A three-helix minibinder on the helical face of a DUF2203 family protein

The target is a DUF2203 family protein from a Chloroflexota bacterium, and the sequence used here may be only one domain of it. The binder is a 69-residue minibinder. Nobody has measured binding for any of these designs: every structure and every outcome described here is computed by a prediction model.

Target sequence: MPSDLASRIERFAEMAEDLEAYLDERAELVELFIRRELIEDALRAGAELAAADRARLDAADAKLLRRRRRLLRRFPELFEDRPADVPRVYWWWYLDEGPRVREEPVAGAKER

Starting design: PPRLALALAYLRFLIHYLSSSGGVSPPFPSDDELLAILLAILFGIDPKTYIERRRRRRNKRKRRRRRRR

Here is the predicted structure of the unmutated complex.
């Protein structure tokens, strides 16, 4: 489990780095998003992360946020036709809702 | 509702199911490749071409990290 999670984070971070190189296909962005979902599942199941892996994940997440507008412009159909049942904890699917989509998810009634 | 949104929902469900039920499948070195293959099929892309493109990007990135100027 720990080695599998670290490997998944490394792969996800490598793909996030490819955002600089320009993603060519919708499939590549979907792959990035789904790999991030699997990481989140493991974290929610209690997996622990070494500090270096946490930092790598955080950096990749931050890059997604920095590239938000580019992704929306490049692949608008993925956000317009997003699957209806994607949990909000998978915030990367909801980049179209604004730059603060990751910031404070759950009790939106008070936070806004 | 668009057919893309539905197809993605099923693919996500399948991947999550396979990930949780298979956990670790050492005889299957396709952990990384399985997701890529399924996505290529879903989007009508030749799986071999799709995977090769990803591999080439990974190799290019490794060369960049070796401080190639």
């Amino acid at each position: 489990m720990p080695s599998d999670l670290a490997s998944r984070i490394e792969r996800f971070a490598e793909m996030a780095e490819d955002l600089e190189a320009y993603l060519d296909e919708r499939a590549e962005l979907v792959e990035l998003f789904i790999r991030r979902e699997l990481i989140e599942d493991a974290l929610r199941a209690g997996a622990e992360l070494a500090a270096a892996d946490r930092a790598r994940l955080d950096a990749a997440d931050a890059k997604l946020l920095r590239r938000r507008r580019r992704l929306l412009r490049r692949f608008p159909e993925l956000f317009e036709d997003r699957p209806a049942d994607v949990p909000r904890v998978y915030w990367w699917w909801y980049l179209d809702e604004g730059p603060r989509v990751r910031e404070e998810p759950v009790a939106g009634a008070k936070e806004r | 509702p668009p057919r893309l949104a539905l197809a993605l929902a099923y693919l996500r469900f399948l991947i999550h199911y396979l990930s949780s039920s298979g956990g670790v499948s050492p005889p299957f070195p396709s952990d990384d490749e399985l997701l890529a293959i399924l996505l290529a099929i879903l989007f009508g892309i030749d799986p071999k071409t799709y995977i090769e493109r990803r591999r080439r990007r990974r190799n290019k990135r490794k060369r960049r990290r070796r401080r190639r100027r």

The starting design sets three helices against a mostly helical face of the target. Helix 1 lays L8, L11 and I15 over the target's V30, I34, L38 and P83, while R12 pairs with the target's E37 and H16 hydrogen-bonds to its E37 and D41. Helix 2 brings D31 to the target's R8 and D32 to its R11 and R35, with L35, L39 and F43 covering the greasy ground around V30. Helix 3 is rich in arginine and runs along an acidic stretch of the target that includes E14, E17, D18, D24 and E28. Each mutant below is made from the best design so far and compared with it.

The first mutant carries two swaps, F43->M on helix 2 and R61->F on helix 3. F43 packs against the target's R26, A27 and V30; R61 forms salt bridges with its E17 and D18 and hydrogen-bonds to the backbone of its E14. The pair is expected to be a weaker binder, so the starting design stays the best. M43 keeps A27 and V30 but loses R26, and F61 rests on E17 and D18 without any charge pairing. A likely reason is that an uncharged ring answers two acids poorly, though the swaps are not separated.

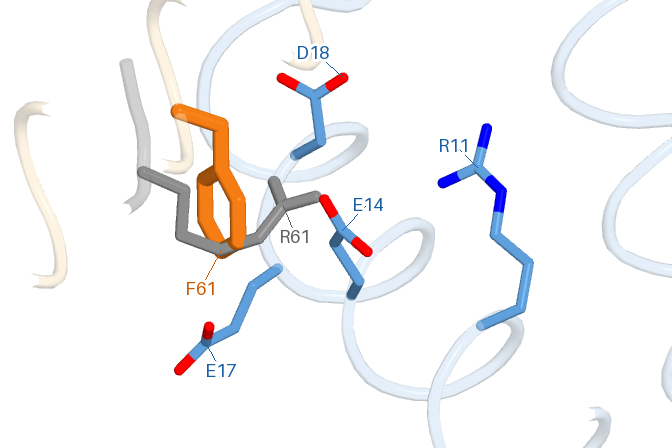
R61->F beside the target's R11, E14, E17 and D18, with the old side chain in gray, the new one in orange and the target's residues in blue. Only one of the repeated predictions is pictured each time, with dashes for its possible hydrogen bonds; the text goes by what most predictions agree on, which may be fewer bonds.

The next mutant pairs R58->E with R61->F, both on helix 3. R58 forms a salt bridge with the target's E14 but sits near its R11, a like charge; R61 has the acidic contacts already described. The calculation sees no real difference, and the starting design is kept. E58 now pairs with R11, while F61 lies against E14 and E17. Perhaps the new salt bridge makes up for those lost, which would explain a level result.

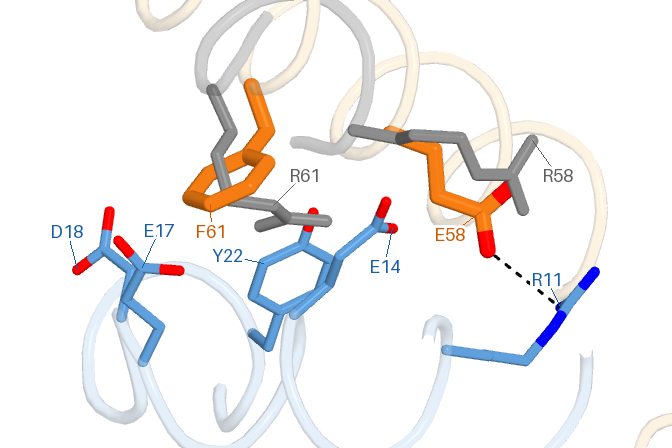
R61->F and R58->E beside the target's R11, E14, E17, D18 and Y22.

Four swaps come together in the next mutant: L39->I on helix 2, and R57->E, R61->T and R65->K on helix 3. L39 packs on the target's V30 and E31, R57 bridges its D24 and E28, R61 holds E14, E17 and D18, and R65 pairs with E17. The set is predicted to be damaging and is not carried forward. I39 and K65 keep their old contacts, but E57 has almost nothing to hold and T61 keeps only a hydrogen bond to D18. The lost positive charge opposite acidic residues is the likeliest cause, without proof of which swap matters most.

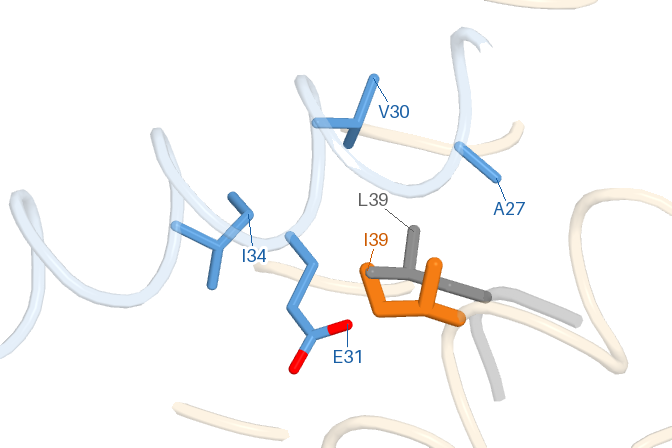
L39->I beside the target's A27, V30, E31 and I34.

Another four-swap mutant has L4->M and A5->L on helix 1 with R54->E and R57->W on helix 3. L4 only grazes the target's R26, E77 and L78, and A5 sits against its D81. R54 pairs with E31 but lies near the like-charged R11 and R35, and R57 bridges D24 and E28. This mutant is strongly disfavored by the calculation, and the best design so far is unchanged. The model cannot place the complex with confidence, so no new contacts can be read. Removing the charge of R57 may contribute, but nothing singles it out.

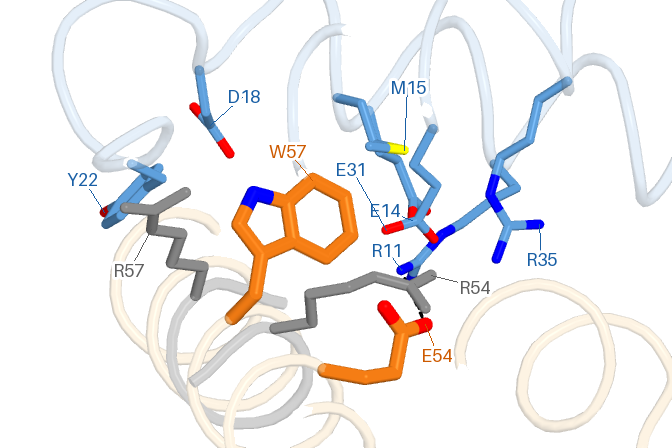
R57->W and R54->E beside the target's R11, E14, M15, D18, Y22, E31 and R35.

The next mutant has I15->M on helix 1 and R53->Y, R54->M and R57->K on helix 3. I15 packs on the target's I34 and L38, R53 pairs with its E25, and R54 and R57 have the contacts given above. Together the swaps are predicted to be advantageous, and this mutant becomes the best design so far. Y53 hydrogen-bonds to D24 and E28, M54 settles on Y22 and E28, and K57 keeps both salt bridges while reaching the backbone of A21. M15 retains I34 only. One plausible gain is that M54 no longer puts a positive charge near R11 and R35, but the four swaps share the credit.

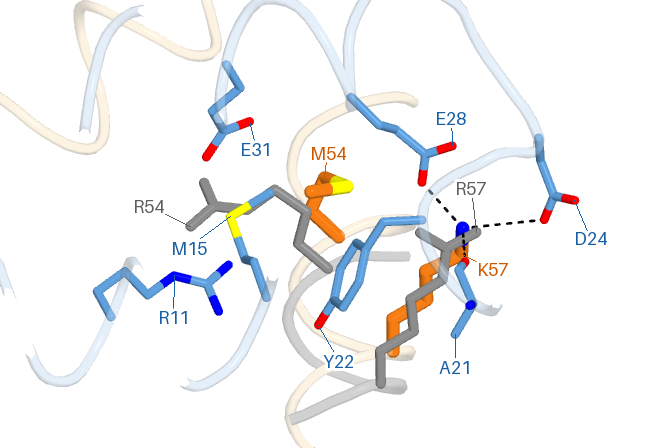
R57->K and R54->M beside the target's R11, M15, A21, Y22, D24, E28 and E31.

From this new base, the following mutant makes M15->L and H16->E, neighbors on helix 1. M15 packs on the target's I34; H16 hydrogen-bonds to its E37 and D41 and packs on E37, L38 and Y90. It is expected to be a much weaker binder and is dropped. L15 only grazes I34 and L38, and E16 now lies near D41. Acid facing acid probably costs something here, although M15->L may share the blame.

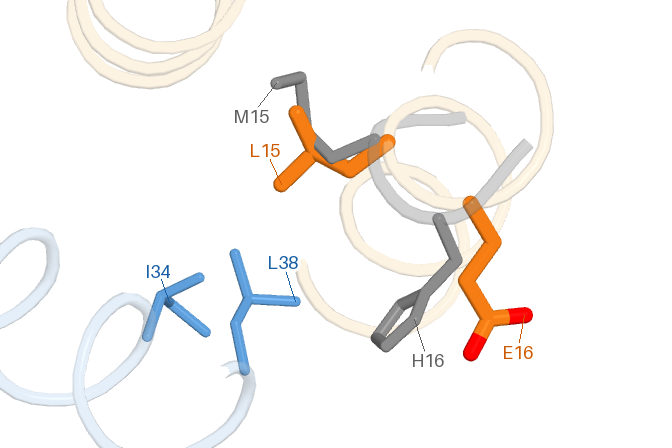
H16->E and M15->L beside the target's I34 and L38, with the old binder laid onto the new pose.

A related mutant keeps M15->L but uses H16->K. The old contacts are the same: M15 on the target's I34, and H16 on its E37, L38, D41 and Y90. Again the calculation strongly disfavors the change, leaving the best design so far in place. Yet L15 still packs on I34, and K16 forms salt bridges with E37 and D41 and a hydrogen bond to Y90. These contacts look good on paper and do not explain the drop.

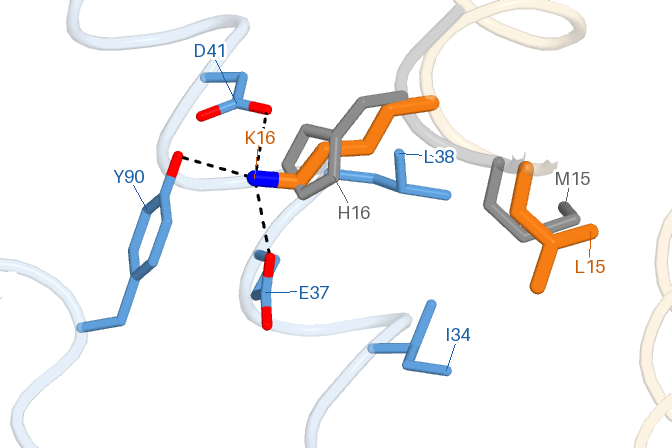
H16->K and M15->L beside the target's I34, E37, L38, D41 and Y90.

The next mutant joins A7->R on helix 1 with R61->F on helix 3. A7 has no steady contact with the target. R61 now packs on the target's E14 and pairs with its E17, but lies near the like-charged R56, also the target's. The mutant is expected to be a stronger binder and becomes the best design so far. R7 still finds no steady partner, while F61 packs on D18, A21 and Y22. An aromatic ring suits Y22 and A21 and ends the repulsion with R56, which may explain the gain, though A7->R came along and cannot be ruled out.

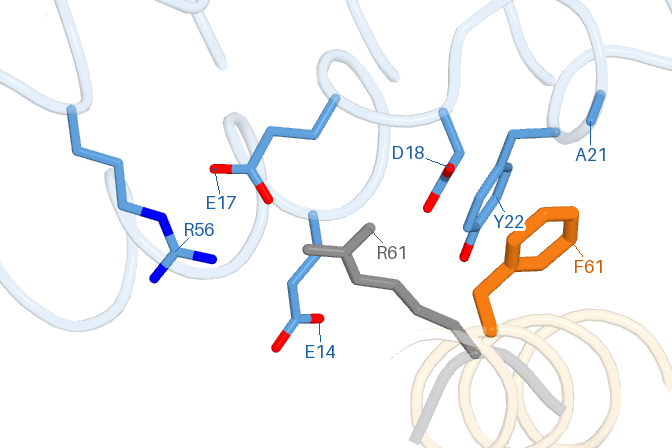
R61->F beside the target's E14, E17, D18, A21, Y22 and R56.

Four swaps follow: A5->D on helix 1, L35->V on helix 2, and F61->H and R65->F on helix 3. A5 packs on the target's D81, L35 on its I34 and R35, and F61 on D18, A21 and Y22. R65 bridges E17 and D18 and hydrogen-bonds to the backbone of E14. The combination is predicted to be damaging, so it goes no further. D5 merely grazes P83, V35 holds its ground, H61 keeps D18 and Y22, and F65 touches D18 alone. Losing the charge of R65 is a reasonable suspect, not an isolated one.

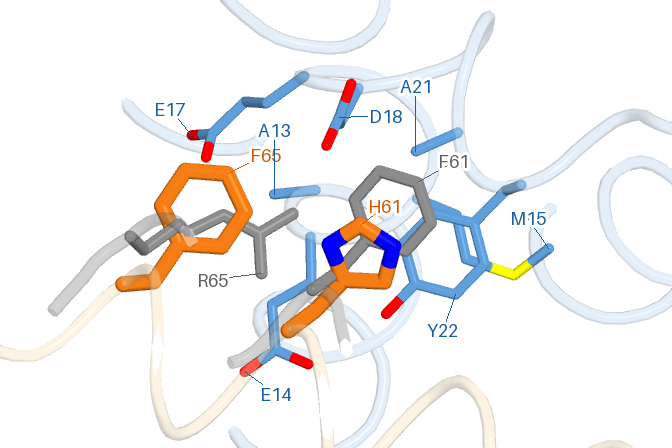
F61->H and R65->F beside the target's A13, E14, M15, E17, D18, A21 and Y22.

The next mutant changes L8->M and R12->M on helix 1 and M54->Q and R58->Y on helix 3. L8 packs on the target's V30 and P83. R12 pairs with its E37 and also covers I34, V86 and W93. M54 now makes only slight contact, and R58 bridges E14 while lying against R11. The outcome is much weaker predicted binding, and the best design so far stands. The binder shifts in its modelled pose, leaving M8 and M12 without steady contacts, although Q54 reaches Y22 and Y58 keeps R11 and E14. Losing the charge of R12 opposite E37 may matter, but the swaps are not separated.

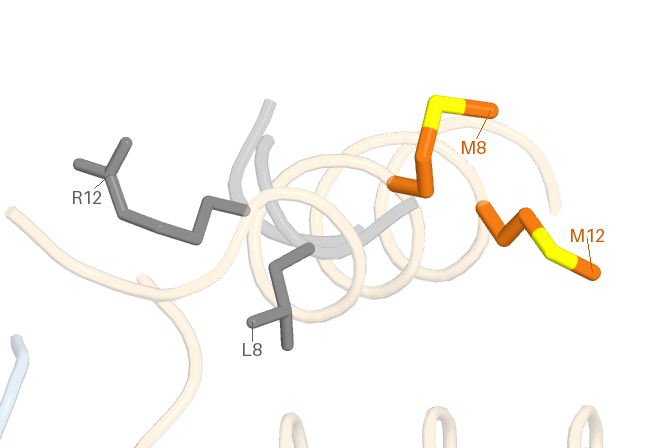
R12->M and L8->M with the old binder laid onto the new pose, where no target residue is close enough to be drawn.

Two swaps already seen in other company now meet: F43->M on helix 2 and R58->E on helix 3. F43 packs on the target's R26, A27 and V30, and R58 bridges its E14 close to R11. The calculation strongly disfavors the pair, which is set aside. With no trustworthy placement of the complex, the new contacts cannot be read. Methionine lacks the aromatic face of F43, a possible cost, but either swap could be responsible.

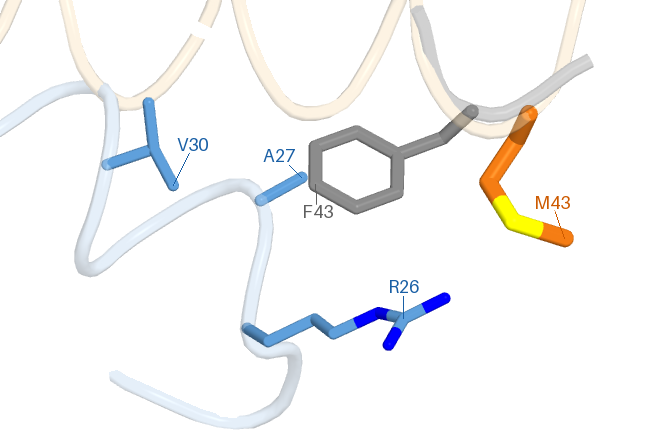
F43->M beside the target's R26, A27 and V30, with the mutant laid onto the earlier design's pose.

The next mutant takes L8->I on helix 1 and R58->G on helix 3. L8 packs on the target's V30 and P83; R58 has the E14 salt bridge and R11 contact just described. It is expected to be a weaker binder, and the best design so far remains. I8 keeps P83 and gains W93 but leaves V30, while G58 has no side chain to reach E14. That lost salt bridge is the simpler explanation, without excluding L8->I.

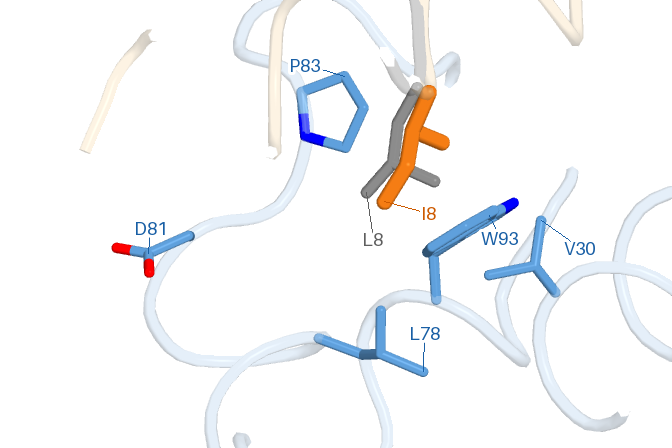
L8->I beside the target's V30, L78, D81, P83 and W93.

L39->I on helix 2 returns, this time with K57->N on helix 3. L39 packs on the target's V30 and E31. K57 bridges its D24 and E28, packs on Y22 and hydrogen-bonds to the backbone of Y22. The pair is predicted to be severely damaging and is not kept. I39 touches A27 and E31 but not V30, and N57 retains only a hydrogen bond to E28. Asparagine is shorter and uncharged, so it probably cannot replace lysine between two acids.

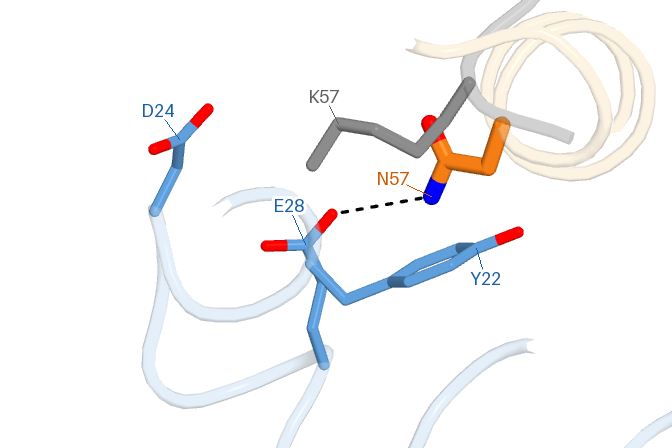
K57->N beside the target's Y22, D24 and E28.

Another mutant combines H16->V on helix 1, L39->V on helix 2, and Y53->T and F61->I on helix 3. H16 hydrogen-bonds to the target's E37 and D41, L39 packs on V30 and E31, Y53 holds E28 by packing and a hydrogen bond, and F61 covers D18, A21 and Y22. Together they are disfavored by the calculation, and none is carried forward. V16 and T53 lose steady contact, V39 moves to A27 and E31, and I61 keeps D18 and Y22. Smaller, less polar side chains at 16 and 53 plausibly cost the hydrogen bonds.

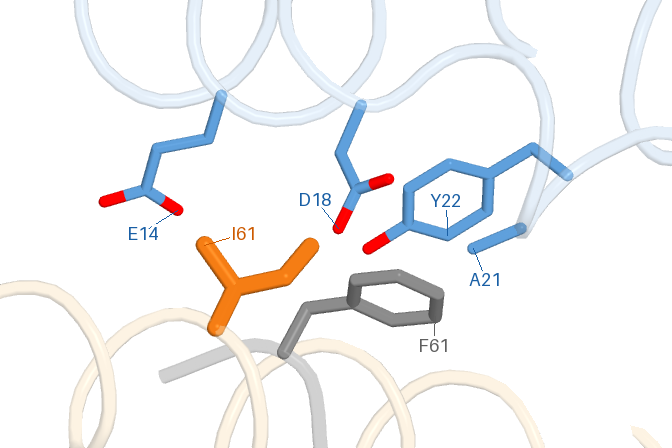
F61->I beside the target's E14, D18, A21 and Y22.

Two acids enter helix 1 in the next mutant, L4->E and H16->D. L4 packs on the target's E77 and D81, and H16 hydrogen-bonds to its E37 and D41. The mutant is expected to be a far weaker binder, so the best design so far is retained. The model gives no dependable pose to inspect. Both swaps place negative charge where the target is already acidic, which is a likely reason.

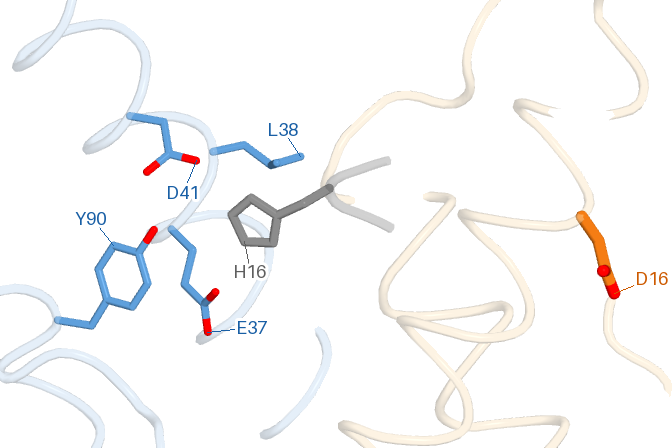
H16->D beside the target's E37, L38, D41 and Y90, with the mutant laid onto the earlier design's pose.

The last mutant has L4->D on helix 1 and I45->L in the loop after helix 2. L4 again packs on the target's E77 and D81; I45 has no steady contact. The swaps are predicted to be damaging, and the best design so far is left as it is. D4 sits against D81 with a like charge, while L45 still touches nothing steadily. Repulsion at D81 is the probable cause.

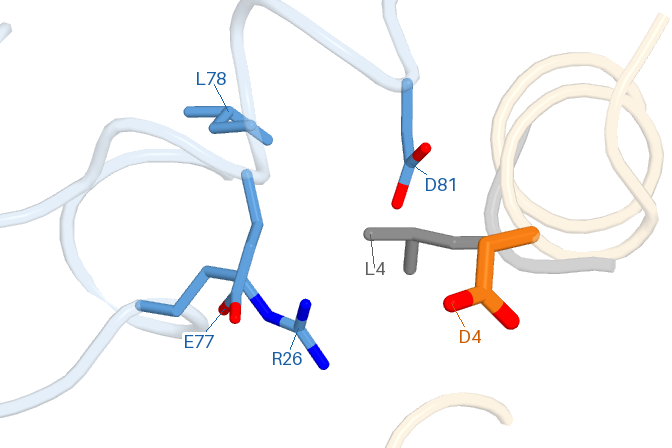
L4->D beside the target's R26, E77, L78 and D81.

The overall best is therefore the mutant that added A7->R and R61->F to I15->M, R53->Y, R54->M and R57->K. It is predicted to be a much stronger binder than the starting design, with a confidently modelled interface.

Final design: PPRLALRLAYLRFLMHYLSSSGGVSPPFPSDDELLAILLAILFGIDPKTYIEYMRRKRNKFKRRRRRRR

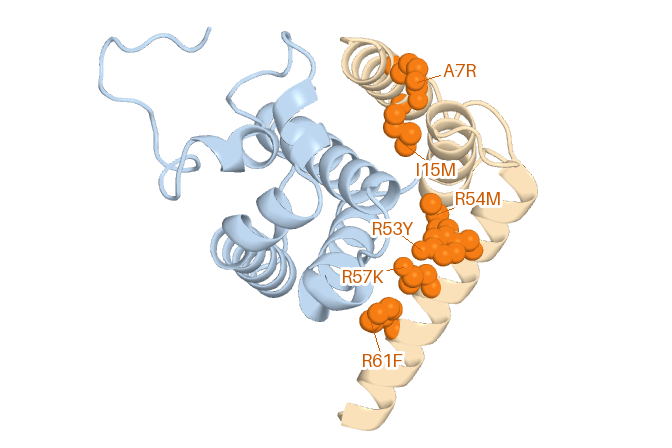
The whole final complex, with the target in pale blue, the binder in pale orange and the side chains that differ from the start as orange spheres.

What this target wants, as far as the predictions go, is a greasy center with well-placed charge around it. On helix 1, they favor L8, L11 and M15 over the target's V30, I34, L38 and P83, with R12 paired to E37. Position 16 favors histidine: glutamate, lysine, valine and aspartate all appear in losing mutants, though always with other swaps. Position 4 favors leucine, since acids there meet E77 and D81. On helix 2, L39 and F43 suit the ground around A27 and V30, and no mutant that trims either one gains. D31 and D32, never varied, pair with the target's R8, R11 and R35.

Helix 3 needs positive charge in chosen places rather than everywhere. K57 between D24 and E28 is favored, while glutamate, tryptophan and asparagine there all come with losses. R65 answers E17 and D18, and even lysine, which keeps a salt bridge, appears only in a losing set. R58 is less certain: glutamate was level in one pairing and part of a steep loss in another. F61 fits beside A21 and Y22, and Y53 serves E28. The predictions advise against adding acids opposite the target's acidic residues, crowding arginines near its R11, R35 and R56, or trusting contacts alone, as H16->K shows. Most swaps were tried in company, so testing them singly would sharpen every one of these lessons.